# Side-chain recognition between a minibinder and a VbhA domain protein

The target was an antitoxin VbhA domain-containing protein from Hymenobacter, and the sequence used may represent one domain of it.

Target sequence: MPKSYFTAFPSDLPPDELTARRQRQRYAEWGLSVATMGGTPPAPAVIENLQAYINGEVQIEDLARMGADDPVPSPAYLATLSRHRLKQH

The binder was a helical miniprotein of 94 residues.

Starting sequence: SKEIMKFLREGMKGIKERFKSPEFQEVLKKLQKILEAYVKGEIKTPEEALEELEKALLEFKKKYPNVSRQRFIYAPVYIVELLGDLVALKKAAQ

Backbone model:
């Protein structure tokens, strides 16, 4: 799949953050590739959640919660929680 | 080693707690066995491990096409990140 799903990285990222975002984007693209094997396009909300994960606004554990059996809050709410303290690592 | 296997089991516990439906539990059990095989050296390379994970996930999609739609995407992302961590841990243990 082309990279058109995800936005370009800001030009002013520190090198370590750029490297981390590239790695998370590779993981997100792999997961998306697996999910679309059968021709089902991803929902827009899924793209938004993956974009937040790539940006470091949500952690992988939060992303997994979004896929859980129980509903989870919106990506914007989860990004707010991540900024406040959800993960300190 | 035993520490790497513990790390894998704790990582899988976290995702299993989030994906409680029987269909997801079935595939997560299979994915865990693949990752354990990689940790033990029965699967030799990360590339081979990825291929086995892809096969298991494709099989799951075919068996449960209605279940796998949106919620399915995030589990594979978690699993591949966990594999990346295992690769780094095995390299450090050498």
């Amino acid at each position: 799949m082309p990279k058109s799903y995800f936005t370009a990285f800001p030009s002013d990222l520190p090198p370590d953050e750029l490297t981390a975002r590239r790695q998370r984007q590779r993981y997100a693209e792999w997961g998306l590739s697996v999910a679309t094997m059968g021709g089902t396009p991803p929902a827009p909300a899924v793209i938004e959640n993956l974009q937040a994960y790539i940006n470091g606004e949500v952690q992988i554990e939060d992303l997994a919660r979004m896929g859980a059996d129980d509903p989870v809050p919106s990506p914007a709410y989860l990004a707010t929680l991540s900024r406040h303290r959800l993960k300190q690592h | 080693s035993k520490e790497i296997m513990k790390f894998l089991r704790e990582g899988m516990k976290g995702i299993k707690e989030r994906f409680k439906s029987p269909e997801f539990q079935e595939v997560l059990k299979k994915l865990q066995k693949i990752l354990e095989a990689y940790v033990k050296g029965e699967i030799k390379t990360p590339e081979e491990a990825l291929e086995e994970l892809e096969k298991a996930l494709l099989e799951f999609k075919k068996k449960y096409p209605n279940v796998s739609r949106q919620r399915f995407i995030y589990a594979p992302v978690y699993i591949v990140e966990l594999l990346g961590d295992l690769v780094a841990l095995k390299k450090a243990a050498q």

The site was largely helical. One stretch of the target presented Y27, W30, V34 and A35, followed by M37 in a loop. Another supplied V46, N49, L50 and Y53, and a third ran from I60 through R65 into a loop. The starting binder faced these mainly with helices 3 and 4.

All structures and binding changes described here were predicted by computation, not observed in experiments. Each design was built from, and compared with, the best one so far, called the working design.

## 1. Y74G

The predicted verdict on Y74G in the binder was that binding worsened. On helix 4, the tyrosine had lain against target V46, N49, L50, L63, M66 and G67, and had hydrogen-bonded to N49. The glycine variant could not be placed reliably on the target, so its contacts were unknown. Removing the ring probably left a largely nonpolar surface uncovered. The tyrosine was retained.

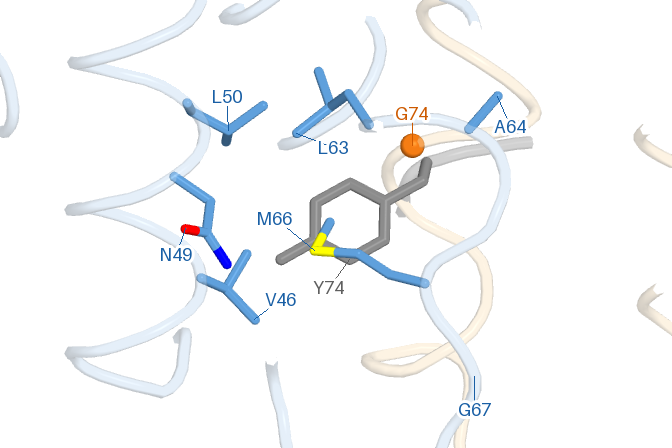
Y74G, with the old side chain in gray, the new residue in orange and target residues, including V46, N49, L50 and L63, in blue. Dashes in these pictures mark polar contacts in a single prediction; the description keeps to bonds found in a majority of the models.

## 2. K61L

The computed outcome for K61L, set against the working design, was a gain in binding. The lysine on helix 3 had touched target A35 and M37 and donated a hydrogen bond to the A35 backbone. Leucine only grazed target V34, but binder R69 now bonded to that backbone instead. The benefit may have come from removing a charge beside a nonpolar patch while keeping the backbone paired. K61L was carried forward.

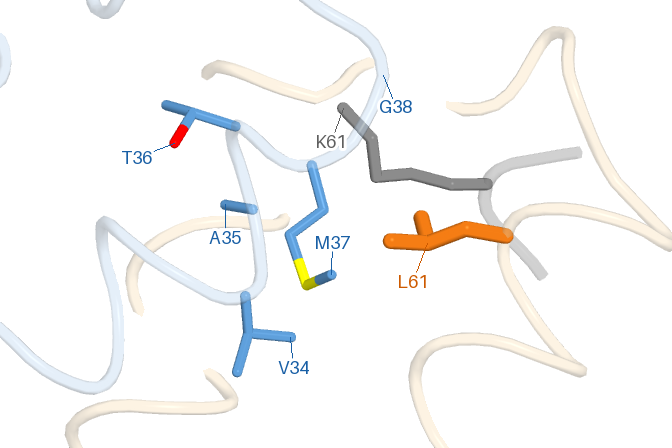
K61L beside the target segment from V34 to G38.

## 3. L57Q/L58Y/L61D

Built from the working design, L57Q/L58Y/L61D was predicted to be much the weaker binder. On helix 3, Q57 kept the leucine's contact with target V34 but lost W30. Binder Y58 still met target M37, and D61 skimmed target V34 and A35. The hydrogen bond from binder R69 disappeared. An amide and a carboxylate plausibly suited this nonpolar surface poorly, although no single change could be blamed. The design was set aside.

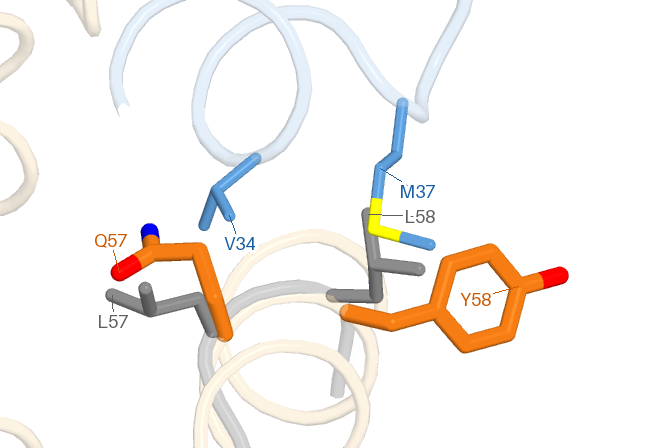
L57Q and L58Y near target V34 and M37, with the earlier binder superimposed on the new arrangement.

## 4. L50Q

With L50Q in the binder, predicted binding improved. Both the leucine and the glutamine rested on target W30 from helix 3. Elsewhere, binder Q70 lost contact with target A43, and binder P76 with target W30. These contacts did not explain the gain, though glutamine may better suit a position shared between an aromatic ring and water. L50Q joined K61L in the working design.

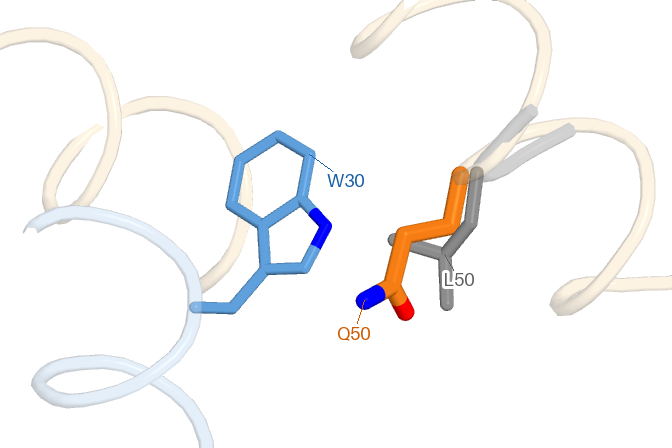
L50Q next to target W30.

## 5. R69H/Q70K/Y74F

Relative to the working design, the modelled result of R69H/Q70K/Y74F was a loss of binding. All three changes lay on helix 4. H69 gave up the hydrogen bond to target A35, and K70 lost the glutamine's contact with target V72. F74 kept the tyrosine's neighbours and added target A64, but had no hydroxyl to offer target N49. The missing hydrogen bonds were a likely cost, though their shares could not be separated. None of the changes was kept.

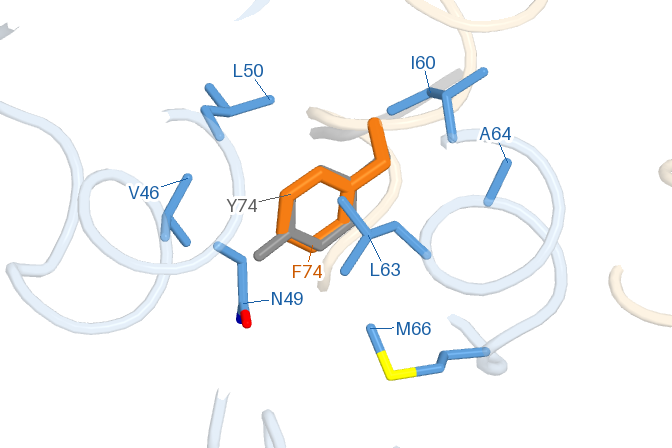
Y74F among target residues including V46, N49, L50, I60 and L63.

## 6. F19M/Q50W/Y78W

The F19M/Q50W/Y78W variant was expected to bind far more weakly than the working design. In a binder loop, F19 had leaned on target A68, whereas methionine only brushed target A64. Binder W50 extended beyond target W30 to R26 and Y27. On helix 4, W78 met target I60, E61 and A64, as the tyrosine had. The larger rings may have fitted awkwardly, but the contacts gave no clear account of so large a loss. The working design stood.

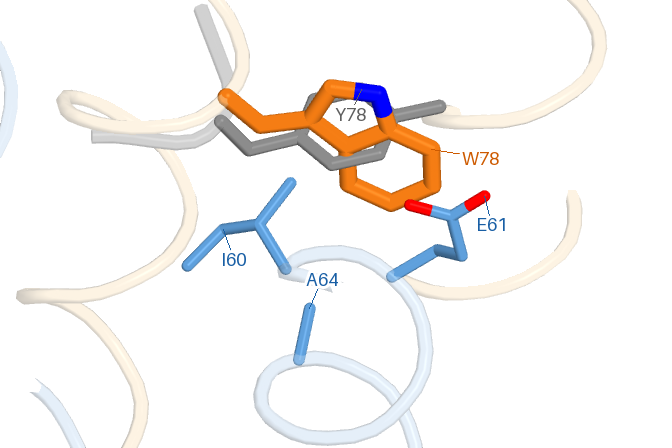
Y78W facing target I60, E61 and A64.

## 7. K20P

The verdict on K20P was that predicted binding held steady. Neither lysine nor proline at this binder loop position made lasting contact with the target. Losing the charge and restricting the backbone therefore seemed to matter little to the interface. The working design kept its lysine.

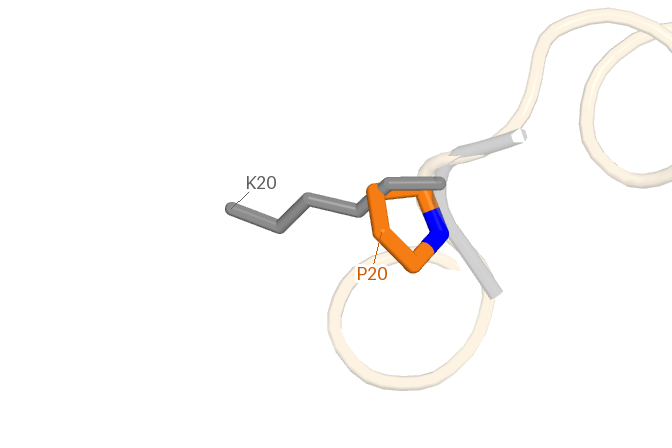
K20P in the binder, with no target residue near enough to be drawn.

## 8. E54K/L61A/Y74L

For E54K/L61A/Y74L, the computed outcome was a large loss of binding against the working design. On helix 3, E54 had lain against target W30, while lysine met target M37 instead, and A61 made no lasting contact. Binder L74 retained only target L63 from the tyrosine's broad footprint and could not hydrogen-bond to target N49. Binder R18 also came near the like charge of target R85. Poorer filling around position 74 probably contributed, but the accompanying changes obscured its share. The design was dropped.

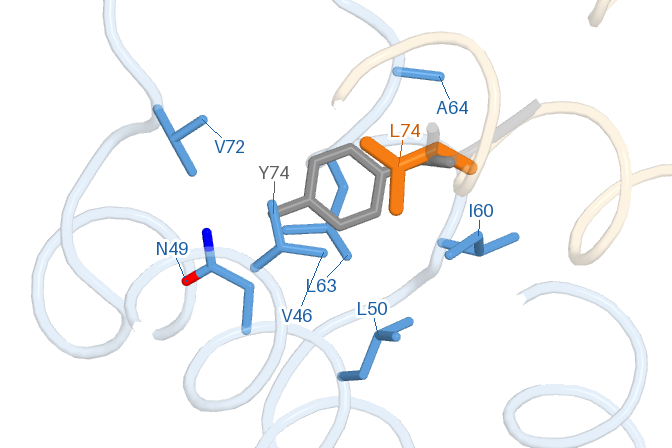
Y74L with surrounding target residues, including V46, N49, L50, I60 and L63.

## 9. L57F

Made from the working design, L57F was predicted to be neither a stronger nor a weaker binder. Phenylalanine contacted target W30 and V34 just as leucine had, and binder P76 regained contact with target W30. This helix 3 position apparently accepted either an aliphatic or an aromatic hydrophobic group, with no reward for extra size. Leucine stayed.

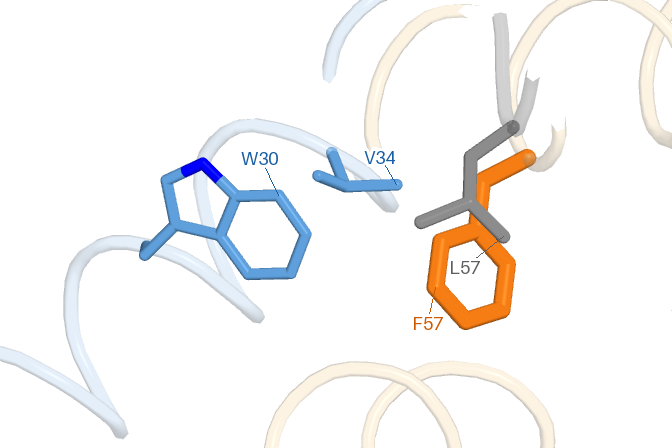
L57F alongside target W30 and V34.

## 10. R18V/E54I/Y74R

With R18V/E54I/Y74R, modelled binding worsened greatly. Binder R74 left the tyrosine's site for target A64 and M66, hydrogen-bonding to the M66 backbone. On helix 1, V18 touched target A64 in place of R65, while I54 on helix 3 stayed on target W30. The binder shifted as a whole, bringing its F7 against target R83 and L86 and taking its Q50 off target W30. A charged group was probably ill suited to the tyrosine's nonpolar surroundings, though this design did not isolate that effect. Nothing was carried forward.

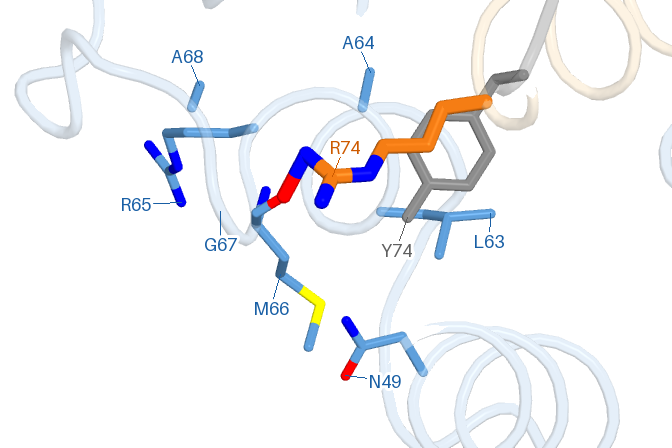
Y74R with target N49 and the target segment from L63 to A68.

## 11. L61M

The predicted binding outcome for L61M, compared with the working design, was a wash. Leucine had made only glancing contact with target V34 and A35. Methionine settled more fully on A35, and binder L58 picked up target V34. Closer packing here seemed to add little, consistent with K61L having helped mainly by removing the lysine. L61 was retained.

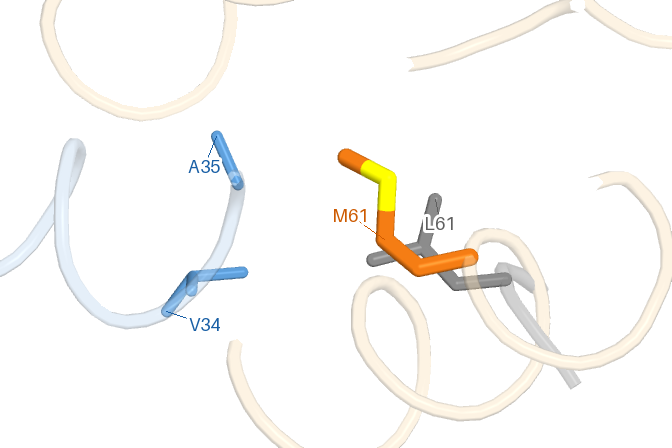
L61M beside target V34 and A35.

## 12. R71A

The R71A variant was computed to bind about as well as the working design. The arginine on helix 4 had rested on target A68. Alanine met target M66 instead and formed a main-chain hydrogen bond with the backbone of target D70, while binder Y74 gained target V72. The target loop appeared able to accommodate either residue, perhaps trading one set of contacts for another. The change was not adopted.

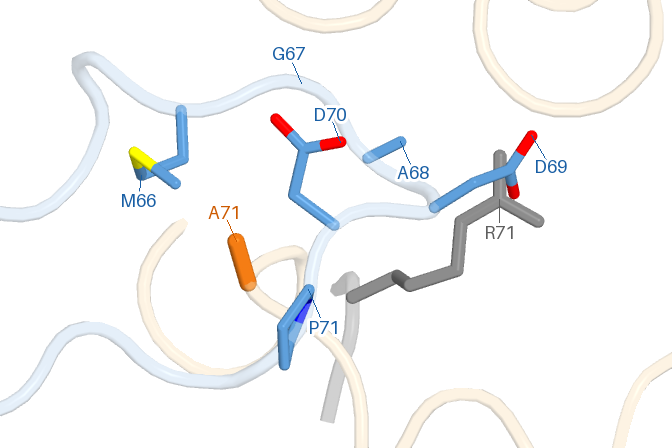
R71A against the target segment from M66 to P71.

## 13. V77G

The predicted verdict on V77G was that binding worsened sharply. From helix 4, the valine had nestled among target Y27, A28, G31, Y53 and I60, bridging separate stretches of the site. No dependable bound arrangement emerged for the glycine variant. Loss of this compact hydrophobic group was the likely cause, possibly compounded by glycine's tendency to destabilize a helix. Valine remained in place.

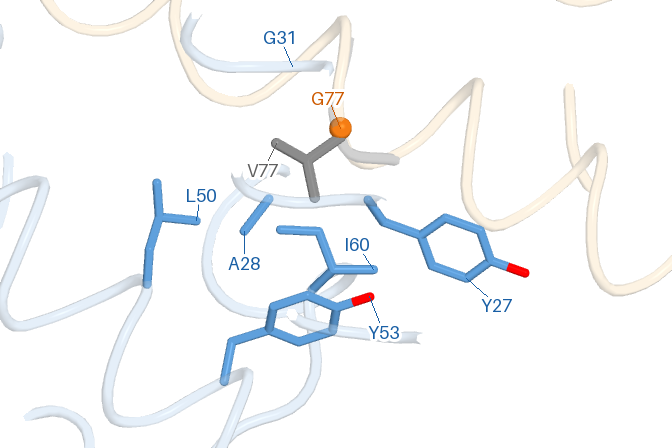
V77G, superimposed on the earlier design's arrangement, among target Y27, A28, G31, L50, Y53 and I60.

## 14. L58R

Against the working design, L58R brought neither gain nor loss in predicted binding. Arginine lay against target M37 from helix 3, as leucine had. Its aliphatic stem could presumably provide that contact while the charged tip remained in water. The working design was unchanged.

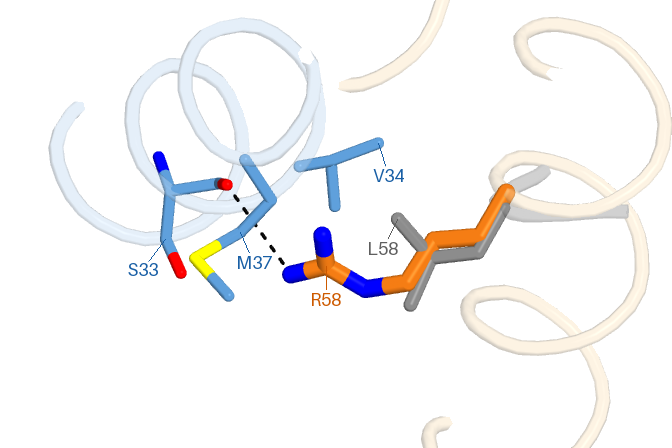
L58R near target S33, V34 and M37.

## 15. R18Q/Y74A/V80M

Derived from the working design, R18Q/Y74A/V80M was modelled as the weaker binder. A74 reached only target L63 and A64, and the hydrogen bond to target N49 was gone. Binder Q18 met target A64 instead of R65, while M80 on helix 4 preserved the valine's contacts with target Y27 and W30. The binder moved on the site, its Y78 losing contact with target E61 and its E81 no longer lying against target Y53. The loss agreed with that of Y74G, although the other changes may have contributed. The variant was set aside.

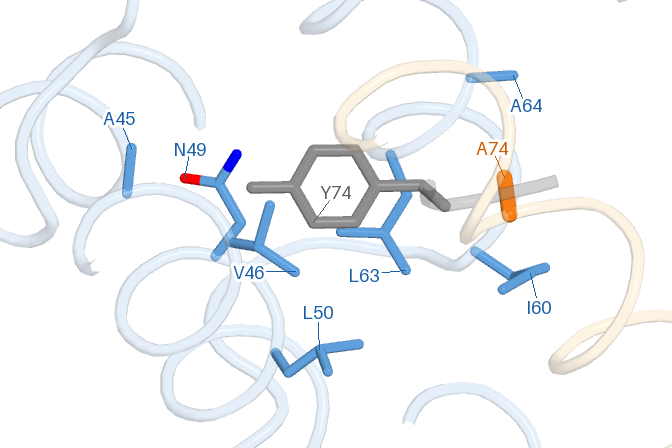
Y74A amid target residues including V46, N49, L50, L63 and A64.

## 16. R69V

With R69V in the binder, computed binding was steady. Valine could not reproduce the arginine's hydrogen bond to the backbone of target A35, but it touched target A35 and T40. The neighbouring binder Q70 gained a hydrogen bond to the backbone of target P41 and a contact with target P42. These additions may have offset the lost bond. R69 was kept.

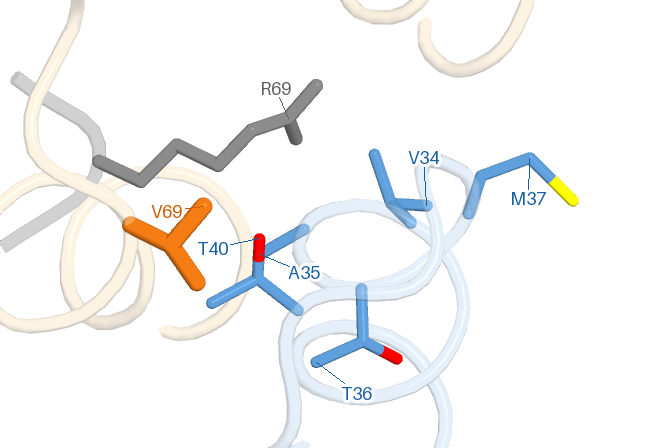
R69V with target V34, A35, T36, M37 and T40.

## 17. K20P/L58I/P76S

The predicted outcome for K20P/L58I/P76S, relative to the working design, was a gain in binding. P20 made no lasting target contact, and I58 maintained the contact with target M37. On helix 4, P76 had sat against target G31 and V34, whereas serine only lightly touched target W30 and G31.

Contacts also changed farther away. Binder R18 gained a hydrogen bond to the backbone of target E61, F19 reached target A64, and Q70 reached target V46. Binder L57 lost target V34, and Y74 lost its packing against target V46 and N49 while still hydrogen-bonding to the latter.

Replacing a proline within a helix may have let helix 4 sit more favorably. K20P alone had been neutral, as had a different change at position 58, but P76S was never tested alone, so its role remained an inference. All three changes were kept.

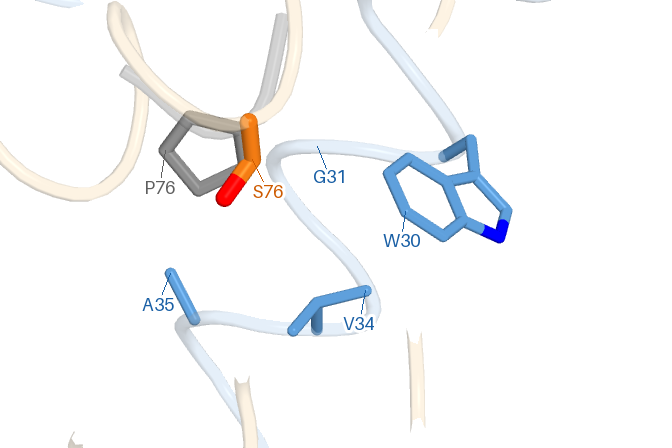
P76S near target W30, G31, V34 and A35.

## What the target wanted from a binder

Design 17 was the best overall. It differed from the start by K20P/L50Q/L58I/K61L/P76S and was predicted to bind far better, with a confidently modelled interface.

Final sequence: SKEIMKFLREGMKGIKERFPSPEFQEVLKKLQKILEAYVKGEIKTPEEAQEELEKALIEFLKKYPNVSRQRFIYASVYIVELLGDLVALKKAAQ

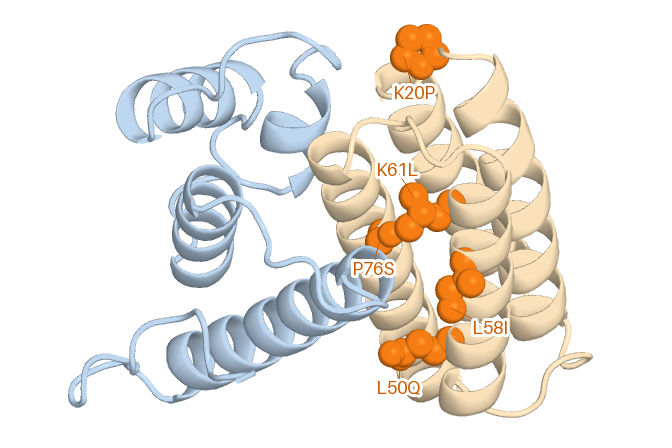
The whole final complex, with the target in pale blue, the binder in pale orange and the side chains that differ from the start as orange spheres.

The predictions favored an interface centered on binder helix 4. V77 supplied a compact hydrophobic group against target Y27, A28, Y53 and I60. Y74 offered a ring to target L50, I60 and L63 and a hydrogen bond to target N49. Glycine at either position weakened predicted binding, and every design that replaced Y74 fared worse, though most carried other changes too. Around these residues, binder F72, I73, Y78 and V80 covered largely nonpolar surface, and E81 hydrogen-bonded to target Y53, but their individual contributions were not tested.

On helix 3, the predictions preferred glutamine to leucine at position 50, beside target W30. They favored leucine or methionine over lysine at 61, and accepted leucine or phenylalanine at 57. Binder positions 20, 58, 69 and 71 each tolerated a chemically very different residue, and serine at 76 was favored in the company of P20 and I58.

Above all, the predictions argued against stripping the side chains from positions 74 and 77. With less certainty, because the changes came in groups, they also disfavored making positions 57 and 61 polar together and introducing tryptophans at 50 and 78.